# Designing a nanobody against a DUF3363 domain-containing protein

Target, a DUF3363 domain-containing protein: MLKKLERQEVSKVADKLSEKLGKQYIPTATGDSINGTYTKPIELASGRYAIIEQSKEFNLVPWRSVLERSRNQLVTGKVGGSGISWQIGKRRGIGR

Starting nanobody, numbered sequentially along its chain: QVQLVESGGGLVQAGGSLRLSCAASGLTFDDYIMAWFRRAPGKEREFVAAINVEFGLTYYADSVKGRFTISRDHAKNTVSLQMNSLRPEDTAVYYCAAKSVDRGGPFYDPDAYQYWGQGTRVTVSA

This is the structural model for those sequences.
Amino acid sequence: MLKKLERQEVSKVADKLSEKLGKQYIPTATGDSINGTYTKPIELASGRYAIIEQSKEFNLVPWRSVLERSRNQLVTGKVGGSGISWQIGKRRGIGR
Amino acid sequence: QVQLVESGGGLVQAGGSLRLSCAASGLTFDDYIMAWFRRAPGKEREFVAAINVEFGLTYYADSVKGRFTISRDHAKNTVSLQMNSLRPEDTAVYYCAAKSVDRGGPFYDPDAYQYWGQGTRVTVSA
Repeated sequence: MLKKLERQEVSKVADKLSEKLGKQYIPTATGDSINGTYTKPIELASGRYAIIEQSKEFNLVPWRSVLERSRNQLVTGKVGGSGISWQIGKRRGIGR
Repeated sequence: QVQLVESGGGLVQAGGSLRLSCAASGLTFDDYIMAWFRRAPGKEREFVAAINVEFGLTYYADSVKGRFTISRDHAKNTVSLQMNSLRPEDTAVYYCAAKSVDRGGPFYDPDAYQYWGQGTRVTVSA
């Protein structure tokens, strides 16, 4: 019940965000990798989400506190069964 | 020095309409969720409506859906609540509130809101 209502809310909001941002919404599934810029949090009835933007696309994913300091920065995440595992920090090397 | 100033309250007969306004100053409007809450005599403050200012996403309490409409005006930094088909149970003091989008907590929880207006009284007579 709650996950079905969450998906319905996310889909409706994603349509509105897609129109405002001029980008295509890409839903996430278990096993996906997410690479993009965390531009802004957004509060929905079902909870707090993060907007992750690429050049022509965006994801709308559950927000996690690990993202708090990464506003407007490149983030990388892997979608698992219990949520998204975020990799944040300087492990990408100098100059990146 | 954020200030929220409500206006538009008054006495109205059941079935009538009122429009409340909330002028916001001292904040970056697009960074906020703006909301209306109300407190009826002898009751706790309850959620009425909220709007994410940047994206125009709106949410309503079930008791007001279809009768109330929240909107915003970027040019005036103003949030409005159009209240139609008013009922005696809508009688309350109505408060405008603001919550930064960066602040945690759900939009329907008054404890999540940082800034509050003084309130405007709405009385709906039978």

All structures and effects on binding described here are computed, and none has been tested by experiment.

## Step 1: D102S

Does D102S leave the target bound more firmly than the starting nanobody does? No, far less firmly, according to the prediction.

In the binder's CDR3, D102 forms a salt bridge with target R71 and a backbone hydrogen bond to target R48. The variant cannot be placed reliably, perhaps because serine gives up the charge and offers little in exchange. The starting design remains the template, the best design so far, until a variant improves on it.

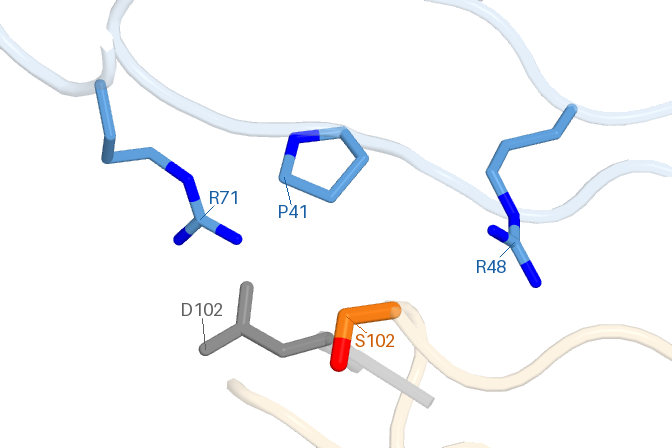
D102S near target P41, R48 and R71, with the old side chain gray, the new one orange and target residues blue. Throughout, dashed lines are the polar contacts of just the one model drawn; a bond that most other predictions lack is treated as absent in the text.

## Step 2: G56D/V101F

True or false: G56D/V101F makes the nanobody a weaker binder? False; predicted binding hardly shifts.

In CDR2, binder position 56 trades a backbone hydrogen bond to target K16 for a salt bridge with it. In CDR3, position 101 keeps its backbone hydrogen bond to target R48. The mutations may each be neutral or may cancel out, and neither is kept.

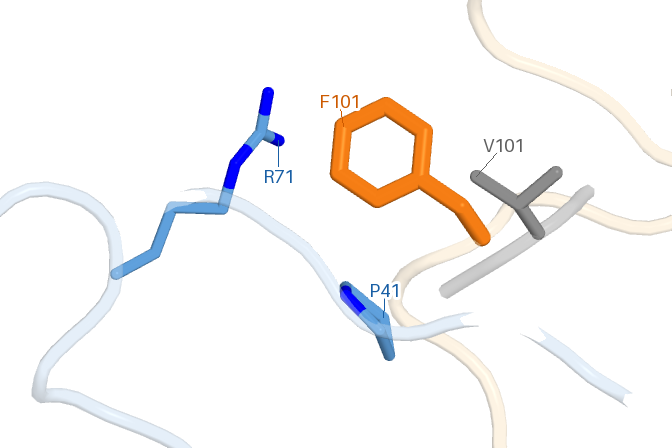
V101F beside target P41 and R71.

## Step 3: N52D

Does the nanobody bind better with N52D? No, it is expected to bind about the same.

N52 in CDR2 only grazes target I42, whereas aspartate forms a salt bridge with target K40. Binder D30 also gains a backbone hydrogen bond to that lysine, but binder R72 now lies near target K20. Repulsion between those positive charges may offset the gains.

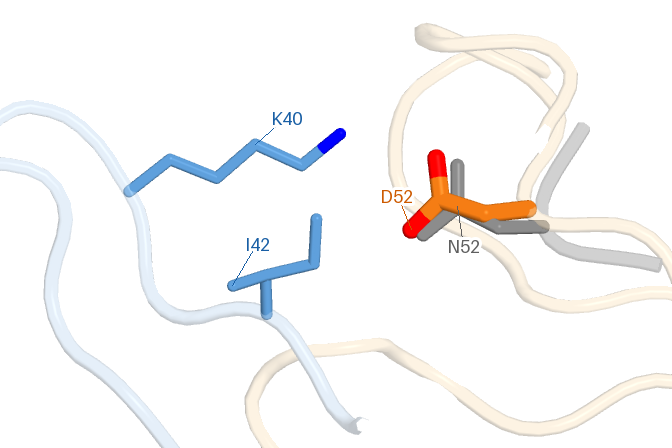
N52D with target K40 and I42.

## Step 4: E54D/S100D

Is the E54D/S100D variant a stronger binder than the template, or a weaker one? A weaker one, as modeled.

E54 in CDR2 forms a salt bridge with target K40, while S100 in CDR3 has no consistent partner. The variant yields no dependable complex, so this step cannot separate the effect of the shorter acid from that of the added charge.

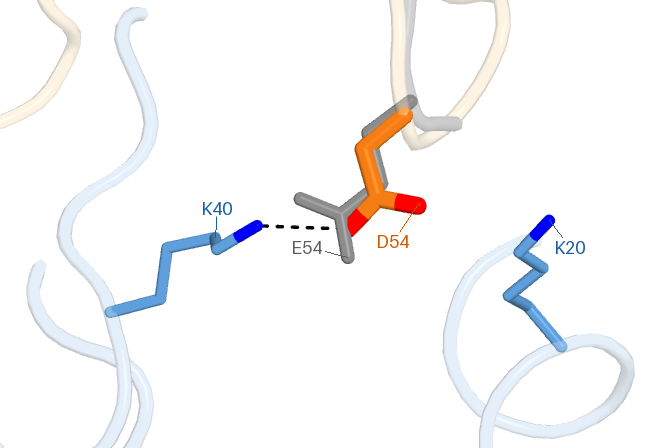
E54D near target K20 and K40.

## Step 5: Y59S/F107H

Does Y59S/F107H favor binding or disfavor it? It is predicted to disfavor binding strongly.

Y59 in CDR2 rests against target A45, and F107 in CDR3 covers target L44 and A45. With smaller, more polar replacements, no convincing arrangement emerges. Poorer coverage of this hydrophobic patch is a plausible cause, though either mutation could be responsible.

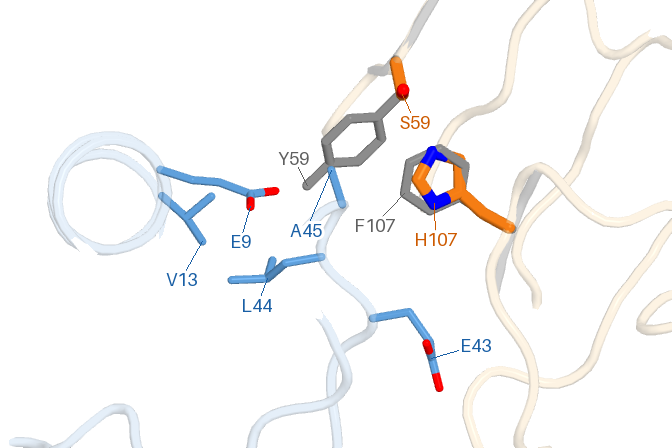
Y59S/F107H laid onto the template's pose, near target E43, L44 and A45.

## Step 6: Y59L

Which binds more tightly, the Y59L variant or the template? The template does, by a wide computed margin.

Here binder Y59, which lies against target A45, changes alone, and that is enough to make the placement uncertain. Leucine is hydrophobic but branched, which suggests that the site needs something more of tyrosine, perhaps its flat ring or its reach.

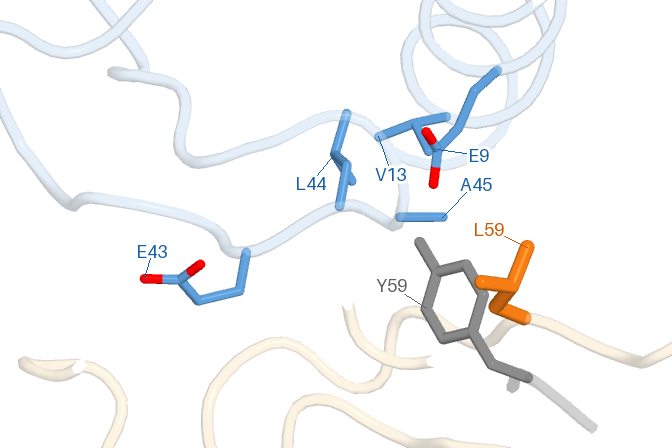
Y59L with target E9, V13 and A45.

## Step 7: E54D/L57R

Would you expect E54D/L57R to hold the target more firmly than the template does? It is predicted to hold it much less firmly.

Binder E54 pairs with target K40, and L57 in CDR2 nestles among target V13, K16 and I42. Arginine would bring positive charge into a largely nonpolar spot beside a lysine. That is a reasonable suspect, but two residues change and the variant has no trustworthy structure.

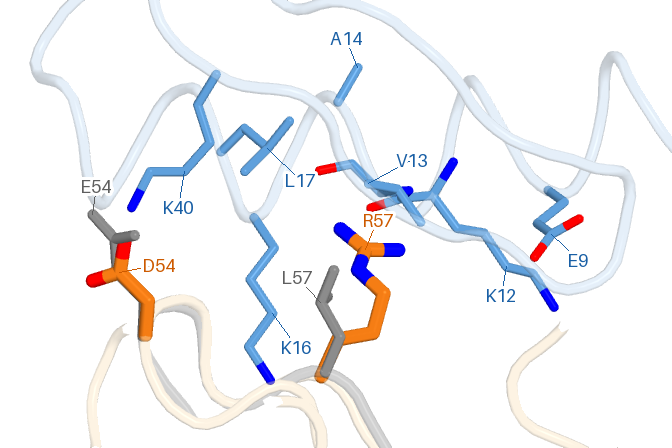
E54D/L57R overlaid on the template's pose, with target V13, K16, L17 and K40.

## Step 8: Y59P

True or false: Y59P weakens binding? True, and the predicted loss is large.

Proline removes the binder ring that meets target A45 and may also distort the local backbone. Again no clear binding mode appears. The loss of tyrosine is common to all three variants at this position.

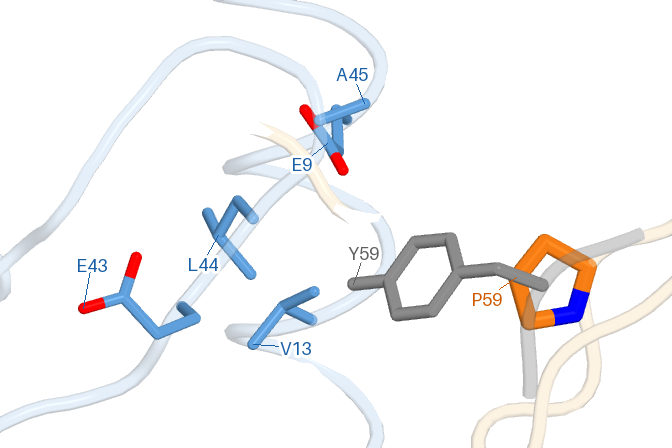
Y59P near target E9, V13 and A45.

## Step 9: F55I

Does the nanobody bind better with F55I? No, its computed binding is worse.

F55 in CDR2 sits among target L17, K20, K40, I42 and I51, where aliphatic side chains and lysine stems suit a broad ring. Isoleucine probably spans this surface poorly, although the variant's contacts are too uncertain to read.

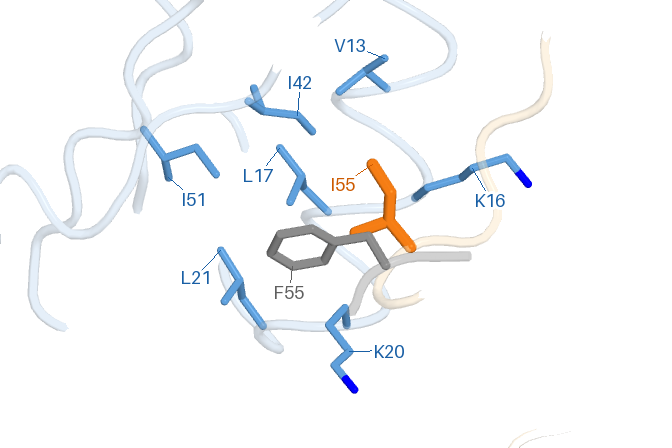
F55I among target L17, K20, I42 and I51.

## Step 10: G104V

Which better describes the G104V variant, stronger than the template or weaker? Much stronger, in the prediction.

G104 in CDR3 only brushes target E43 and R48. Valine settles against target R48 and W63, and binder G105 gains a backbone hydrogen bond to target E43. The added side chain likely fills unused space beside the tryptophan and may steady the loop. The G104V variant becomes the template.

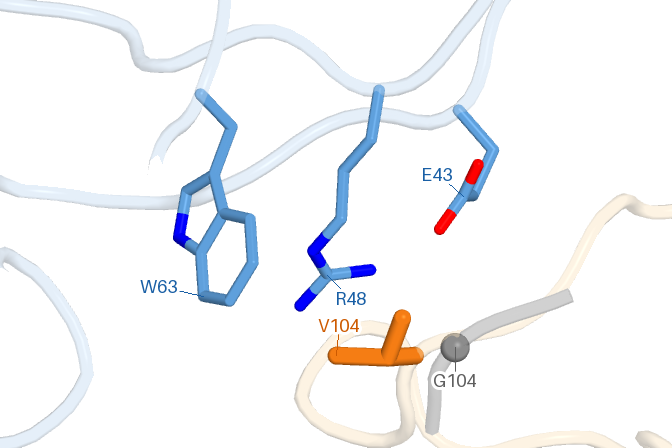
G104V with target E43, R48 and W63.

## Step 11: V101F

Does V101F favor binding or disfavor it? It disfavors modeled binding heavily.

Binder position 101 retains its backbone hydrogen bond to target R48, and the ring adds contact with target K40 and P41, so the contacts do not explain the loss. The same mutation is tolerated in step 2, with G56D and without G104V, suggesting that its effect depends on the surrounding sequence.

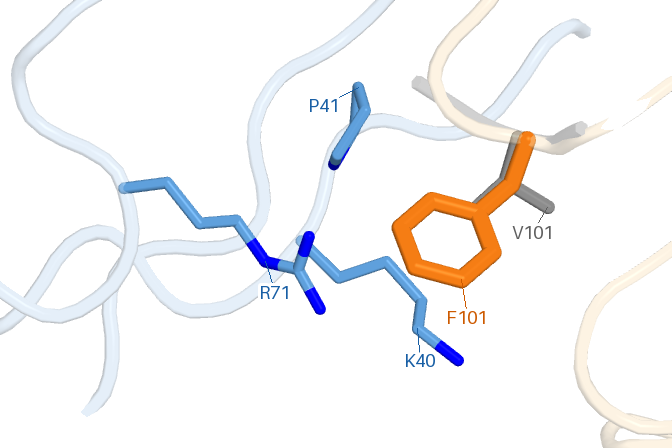
V101F beside target K40, P41 and R71.

## Step 12: E54K/G105M

Between the E54K/G105M variant and the template, which binds more tightly? The template is predicted to, by far.

Binder E54 leans on target K40 and forms a salt bridge with it, while binder G105 makes a backbone hydrogen bond to target E43. The variant finds no credible fit. Lysine could repel target K40, or methionine could crowd the CDR3 loop, and this step cannot tell these apart.

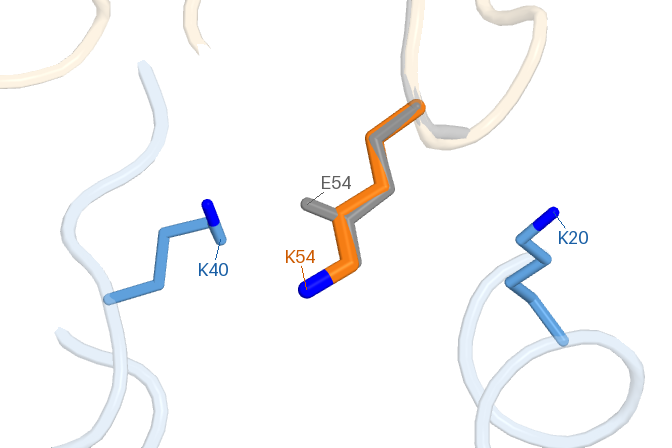
E54K superimposed on the template's pose, near target K20 and K40.

## Step 13: F55M

Do you think F55M leaves the target more firmly bound? The model has it less firmly bound.

In this template, binder F55 contacts target L17, K20, L21, K40, I42 and I51. Methionine reaches only K16, L17 and K20 on the target helix. Binder E54 gains a backbone hydrogen bond to target K20 but stops leaning on target K40, and binder L57 leaves target I42. The flexible side chain seems unable to bridge helix and strands as the ring does.

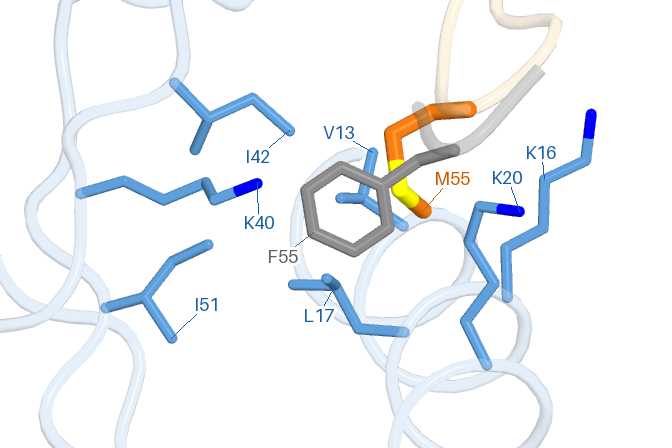
F55M among target K16, L17, K20, I42 and I51.

## Step 14: E54D/F55L

True or false: E54D/F55L makes a weaker binder? True, predicted affinity falls.

Binder D54 forms salt bridges with both target K20 and K40, plus a backbone hydrogen bond to the former. Binder L55, however, retains only target L17 and I42 of the ring's partners. Lost packing may outweigh the new polar contacts, though the mutations are not separated here.

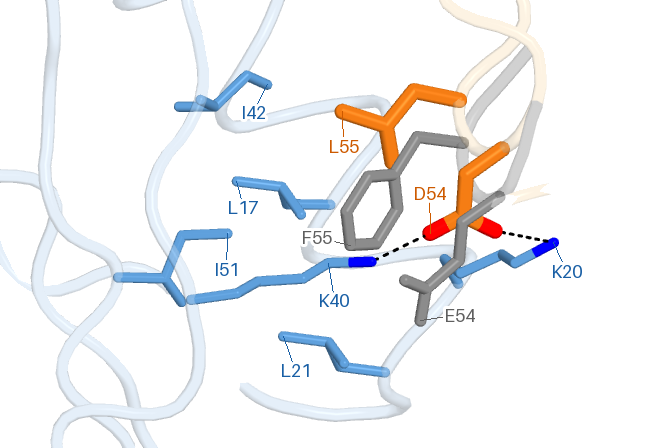
E54D/F55L with target L17, K20, K40 and I42.

## Step 15: F55I

Does F55I improve binding now that the template carries G104V? No, modeled binding is again worse.

Isoleucine keeps only target L17. Binder E54 shifts its packing from target K40 to K20, binder L57 loses target I42, and binder G105 loses its hydrogen bond to target E43. Underfilling this site appears to loosen even CDR3.

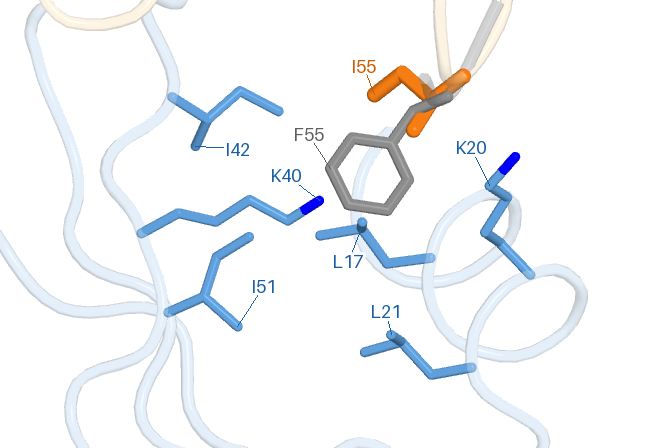
F55I near target L17, L21, I42 and I51.

## Step 16: E54D

Is the variant with E54D alone stronger than the template, or weaker? Neither; the two are predicted to bind equivalently.

The shorter binder side chain stops resting on target K40 but keeps that salt bridge, and the residue adds a salt bridge and backbone hydrogen bond to target K20. Binder D30 gains a backbone hydrogen bond to target K40. This tolerance points toward F55L as the cause in step 14 and, less directly, toward S100D and L57R earlier.

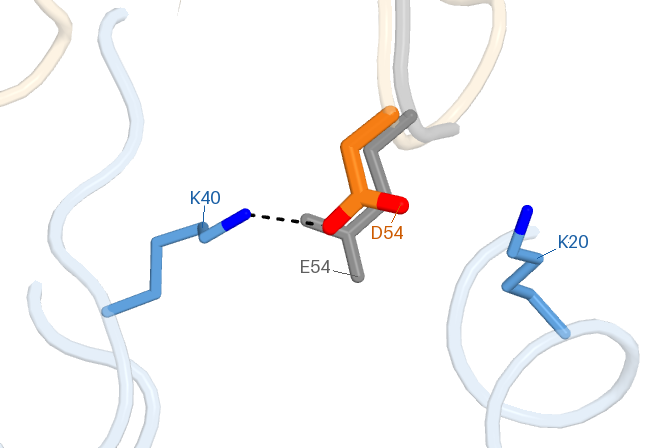
E54D with target K20 and K40.

## Step 17: D102T

Does D102T favor or disfavor binding? It sharply disfavors it in the prediction.

Threonine preserves the backbone hydrogen bond to target R48 but loses the salt bridge with target R71. Binder V104 also parts from target R48, and binder G105 loses its bond to target E43. As with serine, a small neutral residue seems to supply nothing in place of the charge pair.

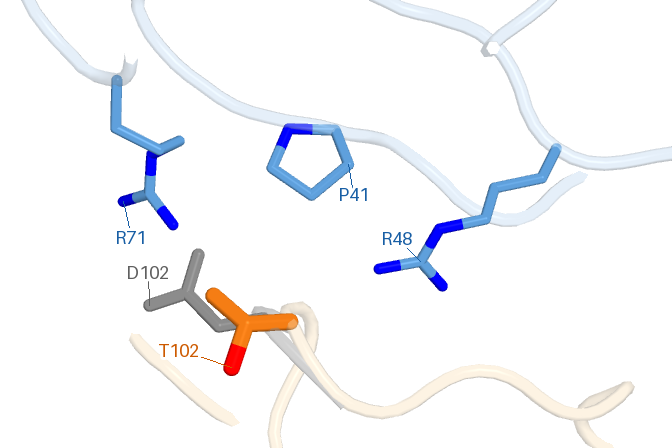
D102T beside target P41, R48 and R71.

## Step 18: G56D/D102W

Compare G56D/D102W with the template: which binds more tightly? The variant does, as computed.

Binder G56 scarcely meets target K16, whereas aspartate makes a salt bridge and a backbone hydrogen bond with it. Binder W102 gives up the salt bridge with target R71 but spreads across target Y38, T39, K40, P41 and R71, keeping the backbone bond to R48. Target K40 gains a backbone hydrogen bond with binder D30 and contact with binder V101, while losing binder F55.

Broad packing plausibly compensates for the lost charge pair, but neither mutation can be credited alone. Both enter the template.

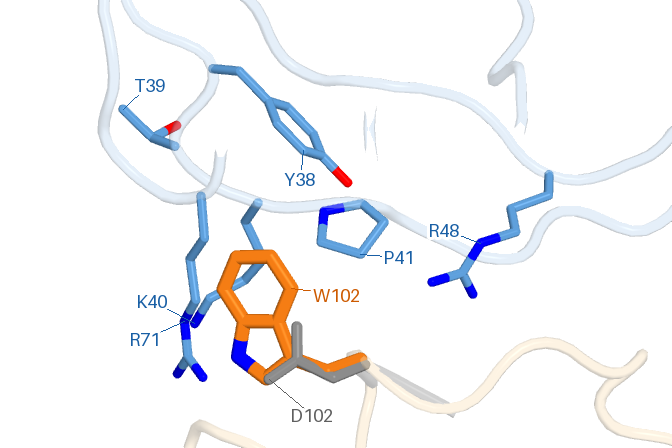
D102W with target Y38, T39, K40, P41, R48 and R71.

## Step 19: E54D

Would E54D leave the target more firmly bound than this template does? No, about as firmly, by prediction.

Either acid forms the salt bridge with target K40. Binder F55 regains contact with that lysine while binder D30 loses its hydrogen bond to it, apparently an even trade. E54 stays.

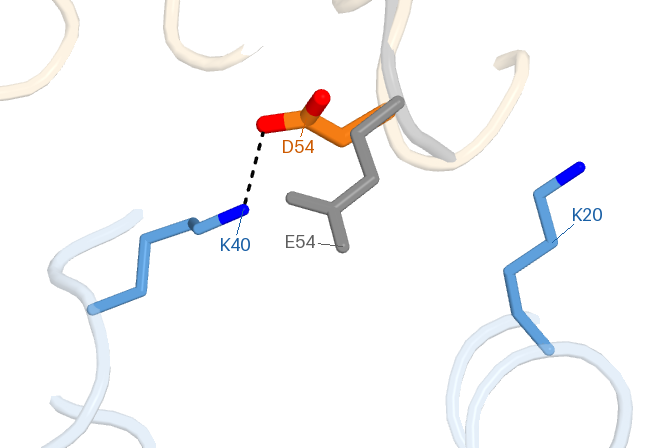
E54D alongside target K20 and K40.

## The resulting design

The best design carries G56D/D102W/G104V. It is predicted to bind far better than the starting nanobody, with moderate confidence in the modeled interface.

Final sequence: QVQLVESGGGLVQAGGSLRLSCAASGLTFDDYIMAWFRRAPGKEREFVAAINVEFDLTYYADSVKGRFTISRDHAKNTVSLQMNSLRPEDTAVYYCAAKSVWRVGPFYDPDAYQYWGQGTRVTVSA

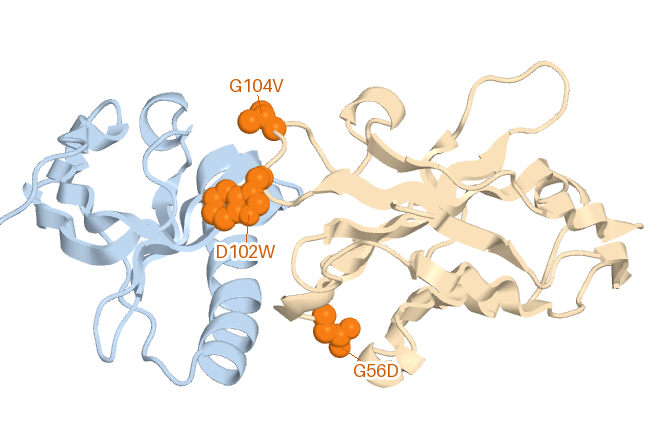
The whole final complex, with the target pale blue, the binder pale orange and the G56D/D102W/G104V side chains as orange spheres.

## What this target wants from a binder

In the binder's CDR2, the predictions favor hydrophobic packing flanked by acids. F55 bridges the target helix at L17 and the strands at I42 and I51, binder L57 meets target V13 and I42, and binder Y59 covers target A45. Either acid serves at position 54, opposite target K40, and aspartate at 56 pairs with target K16.

In CDR3, the clearest predicted gain comes from a compact hydrophobic valine at 104, against target R48 and W63. Position 102 accepts aspartate, paired with target R71, or a broad tryptophan, tested only alongside G56D. Backbone hydrogen bonds tie this loop to target R48 and E43, while binder F107 covers target E43, L44 and A45.

The predictions argue against aliphatic residues or methionine at binder position 55, replacing Y59, small neutral residues at 102, and phenylalanine at 101 alongside V104. E54K, L57R, S100D, G105M and F107H also warrant caution, although each appears only in a pair. Extra contacts alone do not ensure better predicted binding.